Mutating a minibinder against prefoldin subunit 2

The target is prefoldin subunit 2 from the Elliptochloris clade: MSAPGSLKSEQAILGRFQELRSELDGLAGRANNVQAELNDHDLVLKTLEPLDGGRKCYRLVGEVLVERTVAEVAPAVRSNRDQLSLALTKMQEQLERKKKALADFQEQYKVRVKGEGTAEPAPGQAGPASSRGVMV

The starting binder is an 89-residue helical protein: GNNSSKFKYAMKRKLKKKILDDPEVKKQLKKIMKKLKKEKEVTKKDLKKLKEAIRRFLKRNGIEDEEQIEFNVKMLFKFLMLLLIILAQ

Predicted starting complex, target first:
Amino acid sequence: MSAPGSLKSEQAILGRFQELRSELDGLAGRANNVQAELNDHDLVLKTLEPLDGGRKCYRLVGEVLVERTVAEVAPAVRSNRDQLSLALTKMQEQLERKKKALADFQEQYKVRVKGEGTAEPAPGQAGPASSRGVMV
Amino acid sequence: GNNSSKFKYAMKRKLKKKILDDPEVKKQLKKIMKKLKKEKEVTKKDLKKLKEAIRRFLKRNGIEDEEQIEFNVKMLFKFLMLLLIILAQ
């Protein structure tokens, strides 16, 4: 069911806001997961760094866990750690862009509400416009 | 989708702490370490036993949704494999 002209614009604005909000929340969650995994890798590397390279440790190769040495495993852990760090940096940059996009969208919506006489209805504000701004 | 809004990070950290003290998971990790020292490798079948212990741990800790179980098994298994690197000293 398509909305009328002016109501269609309002519904499209609210829908877009919710999309931006959802994208931001999802990326933040994924960034937190990557940060946690990065911290785990840093702990392992910190523990391995003072150990002799010939000491035994283990590596998961495919679905088989095999004996290796610290010299063999530490570079793999560091490579994974570096990849996680790069991914986290890119996610943080995307987070900043999405935060700005959301803020810009809210400013544009507020300007449109003040200039057009249309208001974003709040469930607890059924009456005329108050002296305060619109609550999200 | 987008259901994780409330920082699943805190739940994952809590699970990581609890799993280290779970008797069944500890038993499977000890078996894996013993087998690695003796045979120099551990097969998919042995790792599957650890994954099943992780599943039962999750159910004991109130996680019953199958999708959440599968996600958390993968996450906790990866975490334990990282720890095994340093637990072997």

The site includes a helical stretch of the target from D25 to L48, strands carrying Y58 and V64 to E67, and the nearby V73. Binder helix 1 lies along the target helix, while helix 4 reaches both that helix and the strands. Helix 2 and the loop after it meet the strands. All structures and outcomes here are computed, with effects judged by comparing predicted interfaces, and nothing has been measured. Mutations always refer to the binder, and each design is built from and compared with the best so far, called the working design.

The first design carries K6M, Y9F, F79Y and Q89L. K6 has no steady contact, Y9 rests on target A36, F79 lies against target D40, and the terminal Q89 grazes target L51, R55 and K56. It scores above the start, and all four mutations enter the working design. F9 now sits on target N32, which M6 brushes, Y79 stays on target D40, and L89 packs against target L51. Pairing two leucines may help by burying nonpolar surface, though no mutation can be credited alone.

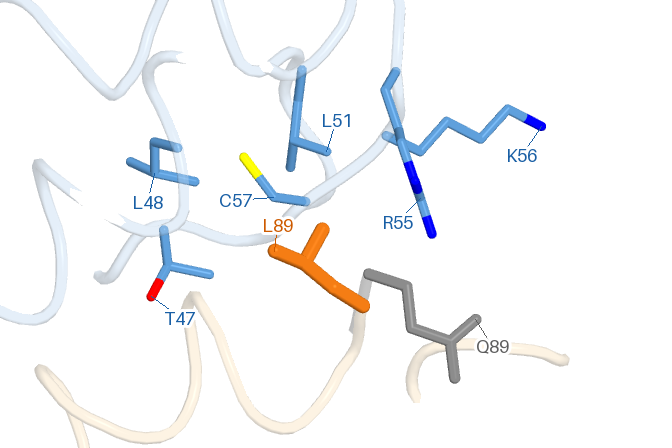
Q89L near target L51, R55 and K56, with the old side chain gray, the new one orange and target residues blue. The close-ups each come from a single predicted structure, whose polar contacts are dashed; the discussion ignores those that don't recur across predictions.

The next design combines K12L, K16G, Y79F and L82V. In helix 1, K12 touches target N33 and K16 forms a salt bridge with target D40. Y79 also meets target D40, and L82 lies across target D40, H41 and V44. The result scores far below the working design, with no reliable placement on the target. Glycine cannot make the salt bridge and tends to loosen a helix, while valine has less reach than leucine, so several losses may add up.

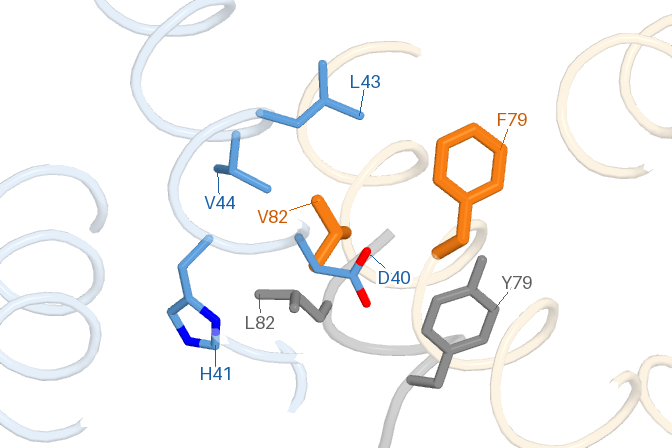
L82V and Y79F beside target D40, H41 and V44.

F9R and Y79F change the aromatic residues on target N32 and D40, respectively. This pair scores far below the working design. F79 still contacts target D40, but R9 hardly reaches target N32, and binder S5 loses its hydrogen bond to the backbone of target D25. A flexible, charged arginine probably seats helix 1 less well than a flat ring, although the missing hydroxyl at 79 could also matter.

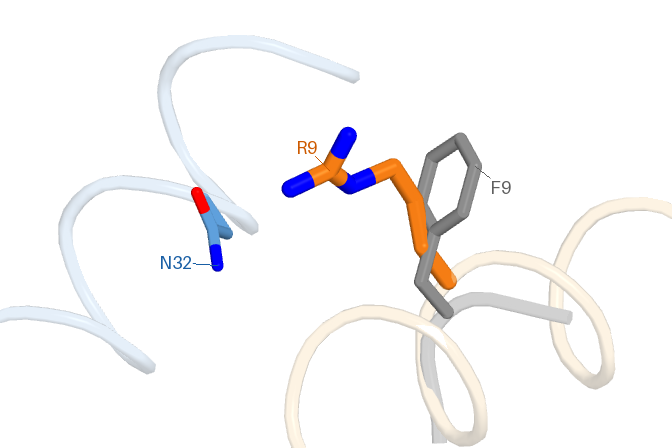
F9R near target N32, with the old binder laid onto the new pose.

M11I, K12G, I85L and L89Q come together. M11 has no steady partner, K12 lies on target N33, I85 nestles among target V44, L48 and V73, and L89 covers target L51. The design falls far below the working design and has no dependable pose. A helical glycine, a reshaped side chain at 85 and a polar end residue are all plausible causes.

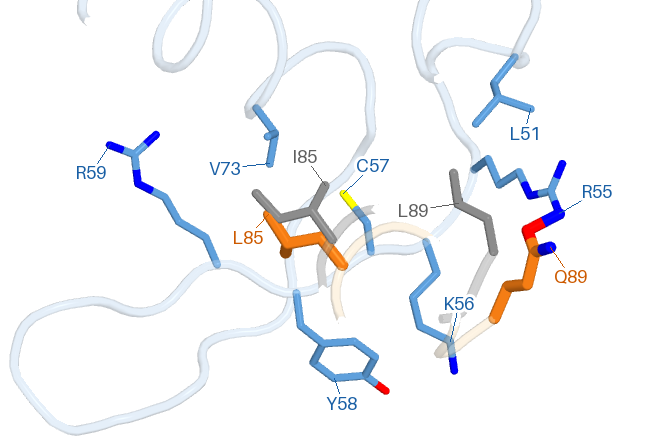
I85L and L89Q with target L51, Y58 and V73.

S5A and I85A shorten the serine that hydrogen-bonds to the backbone of target D25 and the isoleucine among target V44, L48 and V73. They score below the working design. A5 makes no steady contact, and A85 only skims target L48, C57, Y58 and V73. Binder M33 picks up target Y58 and binder L82 picks up target V77, but these apparently do not make up for a lost hydrogen bond and an underfilled hydrophobic patch.

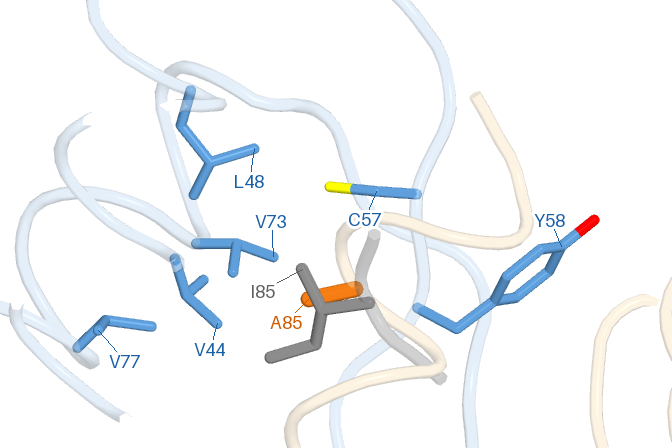
I85A among target V44, L48, Y58 and V73.

Another design joins S5A to K34R, I85T and I86V. Besides S5 and I85, it alters K34, which has no steady contact, and I86, which rests on target V44 and T47. It scores far below the working design. A5 and R34 have no steady partners. V86 keeps the old contacts and adds target L48, while T85 retains only target L48. Binder K40 also loses its backbone hydrogen bonding and salt bridge to target E67. Threonine is branched like isoleucine, but is likely too small and polar for this patch.

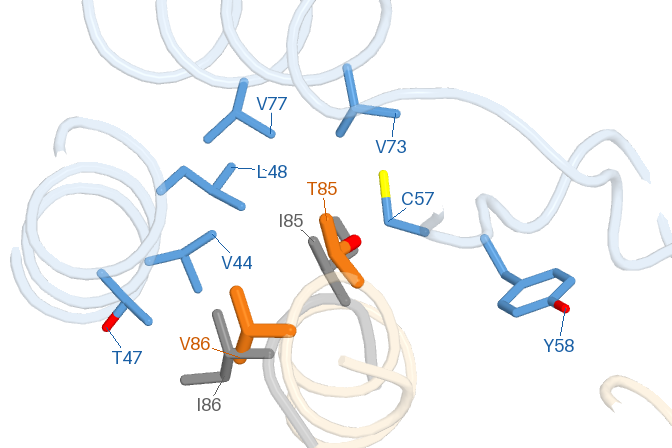
I85T and I86V facing target V44, T47, L48 and V73.

L36I, V42Q, F77L and L84T all concern the target strands. L36 packs on target Y58 and L65, V42 pairs its backbone with target L65, F77 touches target L60, and L84 also meets target L65. The set scores far below the working design, and its position on the target is uncertain. Two polar substitutions around target L65 may disrupt the nonpolar cluster enclosing it.

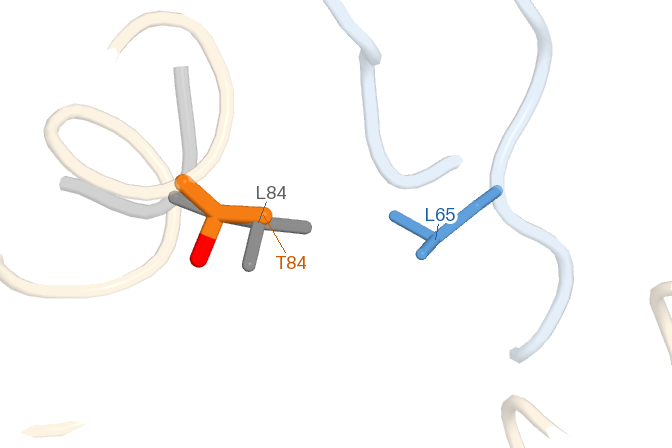
L84T next to target L65.

F9R returns with F77M, M81Y and I86L. The original residues contact target N32, L60, L65 and the V44 and T47 pair, in that order. Again the design scores far below the working design, without a trustworthy pose. Tyrosine may be too bulky where a pliable methionine fitted, but F9R was already part of one large drop, so the cause is unresolved.

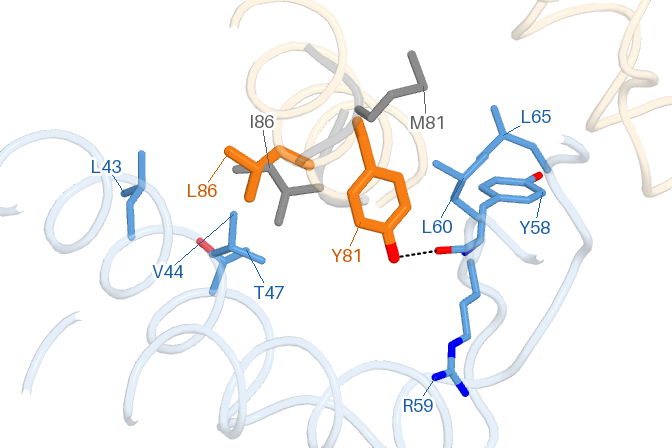
M81Y and I86L with target V44, T47, L60 and L65.

E41F and F77L replace a loop glutamate lying over target V64 and V66 and the ring on target L60. The outcome is far below the working design. F41 makes only glancing contact with target L65 and V66, and L77 has no steady partner, though binder M81 now reaches target L60. A more hydrophobic residue does not necessarily pack better, and the leucine at 77 seems too short.

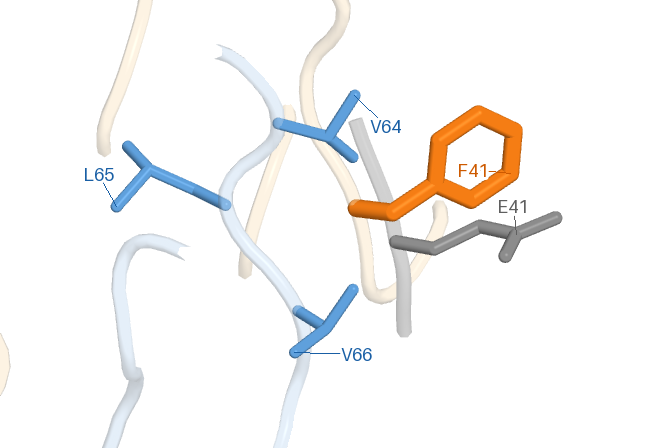
E41F beside target V64, L65 and V66.

V42Y and I85Y put tyrosines at the backbone pairing with target L65 and in the patch of target V44, L48 and V73. This design scores far below the working design. Y42 lies along target E63 to L65 and hydrogen-bonds to the backbone of target E63 instead. Y85 contacts target V44, R59, V73 and V77 but leaves L48. Binder K40 loses its backbone bond to target E67, suggesting that the large rings push the loop out of alignment.

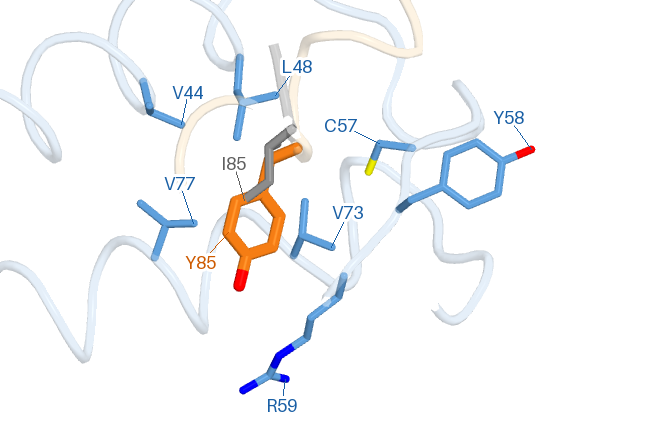
I85Y among target V44, L48, R59, V73 and V77.

S5H and L47P alter the serine on target D25 and a helix 3 leucine that lightly touches target L60, E63 and L65. They score far below the working design and yield no convincing pose. Proline lacks the backbone NH that a helix normally uses and may distort the fold, while histidine cannot easily copy serine's short hydrogen bond.

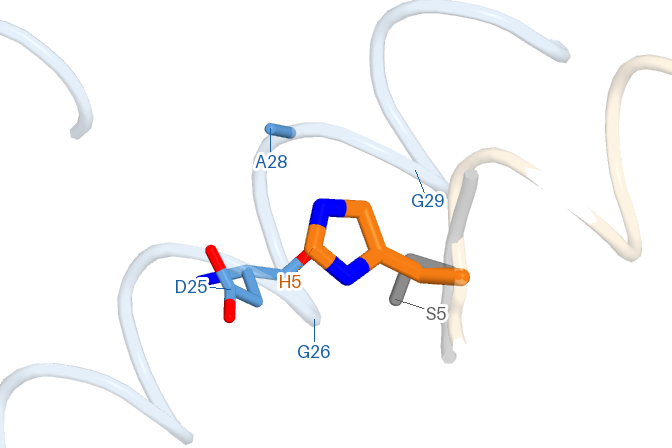
S5H near target D25, G26 and G29, with the variant laid onto the earlier design's pose.

S5T is paired with K40H. S5 bonds to target D25, and K40 holds target E67 through both backbone and side chain, despite sitting near the like-charged target K56. The pair scores below the working design. T5 just brushes target D25, G26 and G29, and H40 has no steady contact. Binder E41 leaves target V64 and V66, and binder V42 loses its backbone bond to target L65. Release of the loop from the strand probably contributes to the drop.

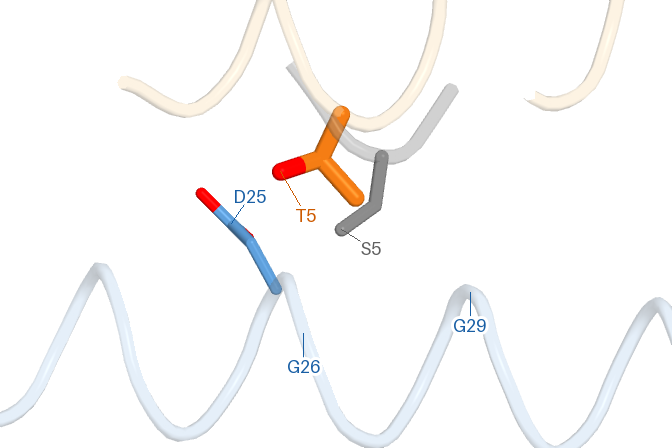
S5T beside target D25, G26 and G29.

S5A appears again, with E52K, L84V and I86V. S5 sits on target D25, E52 has no steady contact, L84 meets target L65, and I86 meets target V44 and T47. The combination lands far below the working design, with no reliable pose. Two valines shrink the contact face of helix 4 and may destabilize it, since valine is a weak helix former.

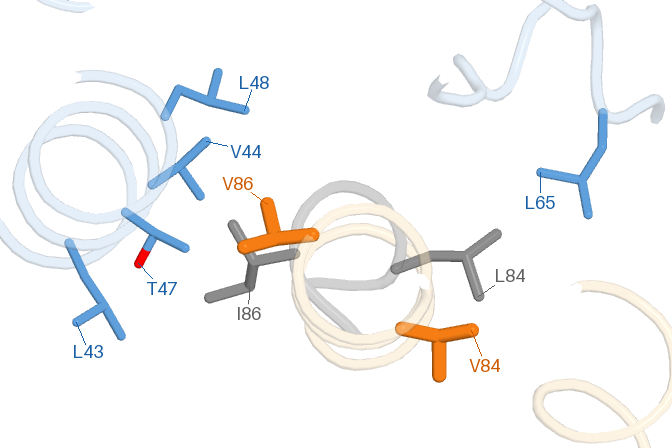
I86V and L84V with target V44, T47 and L65.

I32Y and V42F enlarge two neighbors of target L65, which I32 grazes and V42 binds through its backbone. The design scores far below the working design and cannot be placed with confidence. Crowding is a reasonable guess, consistent with the earlier tyrosine at 42.

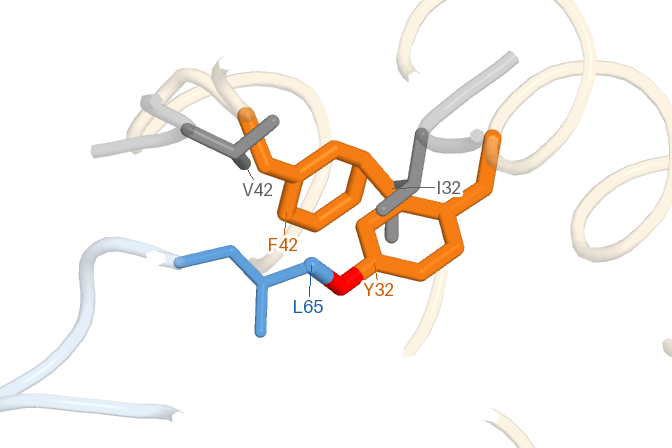
V42F and I32Y around target L65.

A10K in helix 1 and F71E in helix 4 change residues with no steady target contact. Together they score above the working design, and both are kept. Neither new side chain engages the target, though binder F9 now touches target N33 as well as N32. The contacts explain little here. The charged residues may suit solvent exposure or settle the binder's own fold.

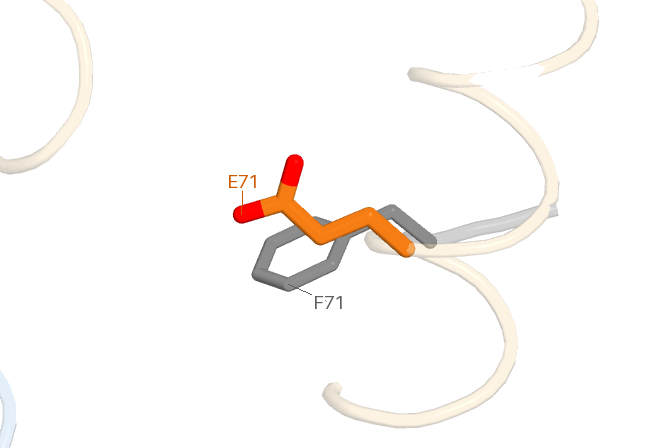
F71E, with no target residue close enough to be drawn.

On this new background come K12L and L36N. K12 now only grazes target N33, while L36 packs on target Y58 and L65. The design scores far below the working design. L12 grazes the same residue, but N36 keeps only target Y58. In the adjoining loop, binder K40 loses target E67 and binder E41 loses target V64. A short polar side chain at 36 probably supports this region poorly.

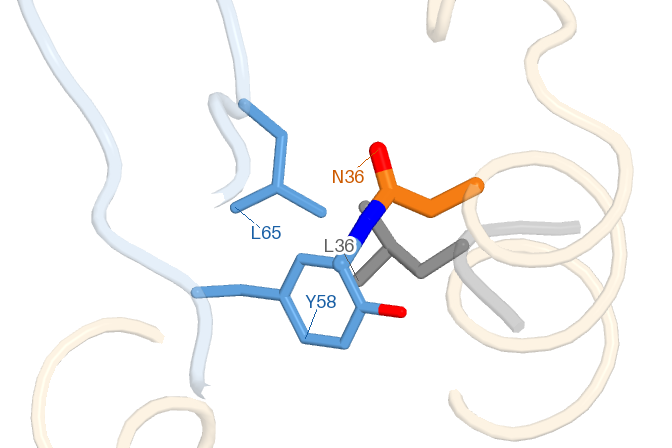
L36N beside target Y58 and L65.

L36K and I85L change the leucine on target Y58 and L65 and the isoleucine on target V44, L48 and V73. These too score far below the working design. K36 keeps both partners, whereas L85 contacts target Y58 and V73 and leaves V44 and L48. Binder K40 again loses target E67, and binder F9 loses target N33. Either a charge in the nonpolar cluster or the altered branching at 85 could shift the binder.

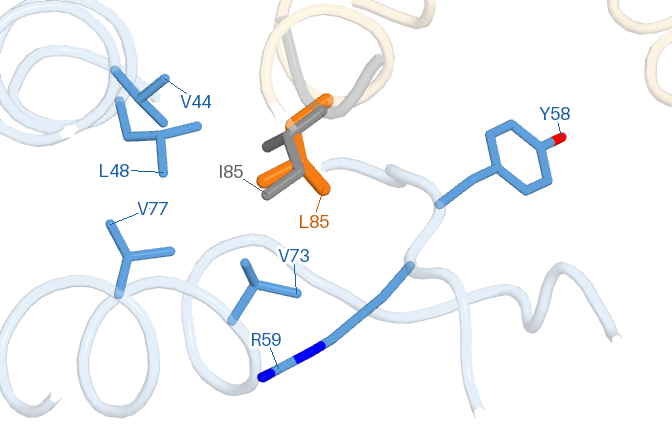
I85L among target V44, L48, Y58 and V73.

The best design overall carries K6M, Y9F, A10K, F71E, F79Y and Q89L. It scores far above the start, and its interface is predicted with confidence: GNNSSMFKFKMKRKLKKKILDDPEVKKQLKKIMKKLKKEKEVTKKDLKKLKEAIRRFLKRNGIEDEEQIEENVKMLFKYLMLLLIILAL

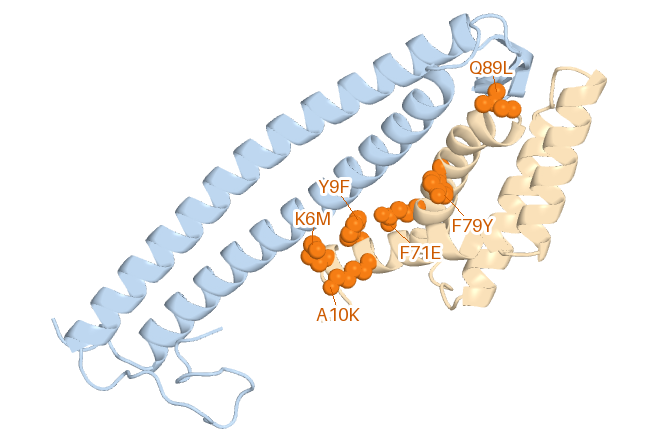
The final complex, with the target pale blue, the binder pale orange and side chains that differ from the start as orange spheres.

The predictions favor a closely fitted nonpolar face on binder helix 4, with L82 on target V44 and H41, I85 among target V44, L48 and V73, I86 on target V44 and T47, and L89 on target L51. Designs with smaller, larger, polar or differently branched residues at 85 all score below their parents. At the strands, the favored arrangement has binder L36, M81 and L84 around target L65, F77 on target L60, and a loop in which K40 and a compact V42 pair their backbones with target E67 and L65. Helix 1 does best with a small serine at 5 by target D25 and a ring at 9 on target N32. Binder K16, K44 and K78 supply positive charges for target D40, E63 and E37.

The predictions argue against polar residues or extra rings around target L65, glycine or proline within the helices, and changes that dislodge the loop, while charge is accepted away from the interface at 10 and 71. Because every design changes several residues, these preferences are inferred from combinations, and any gain in affinity remains a prediction.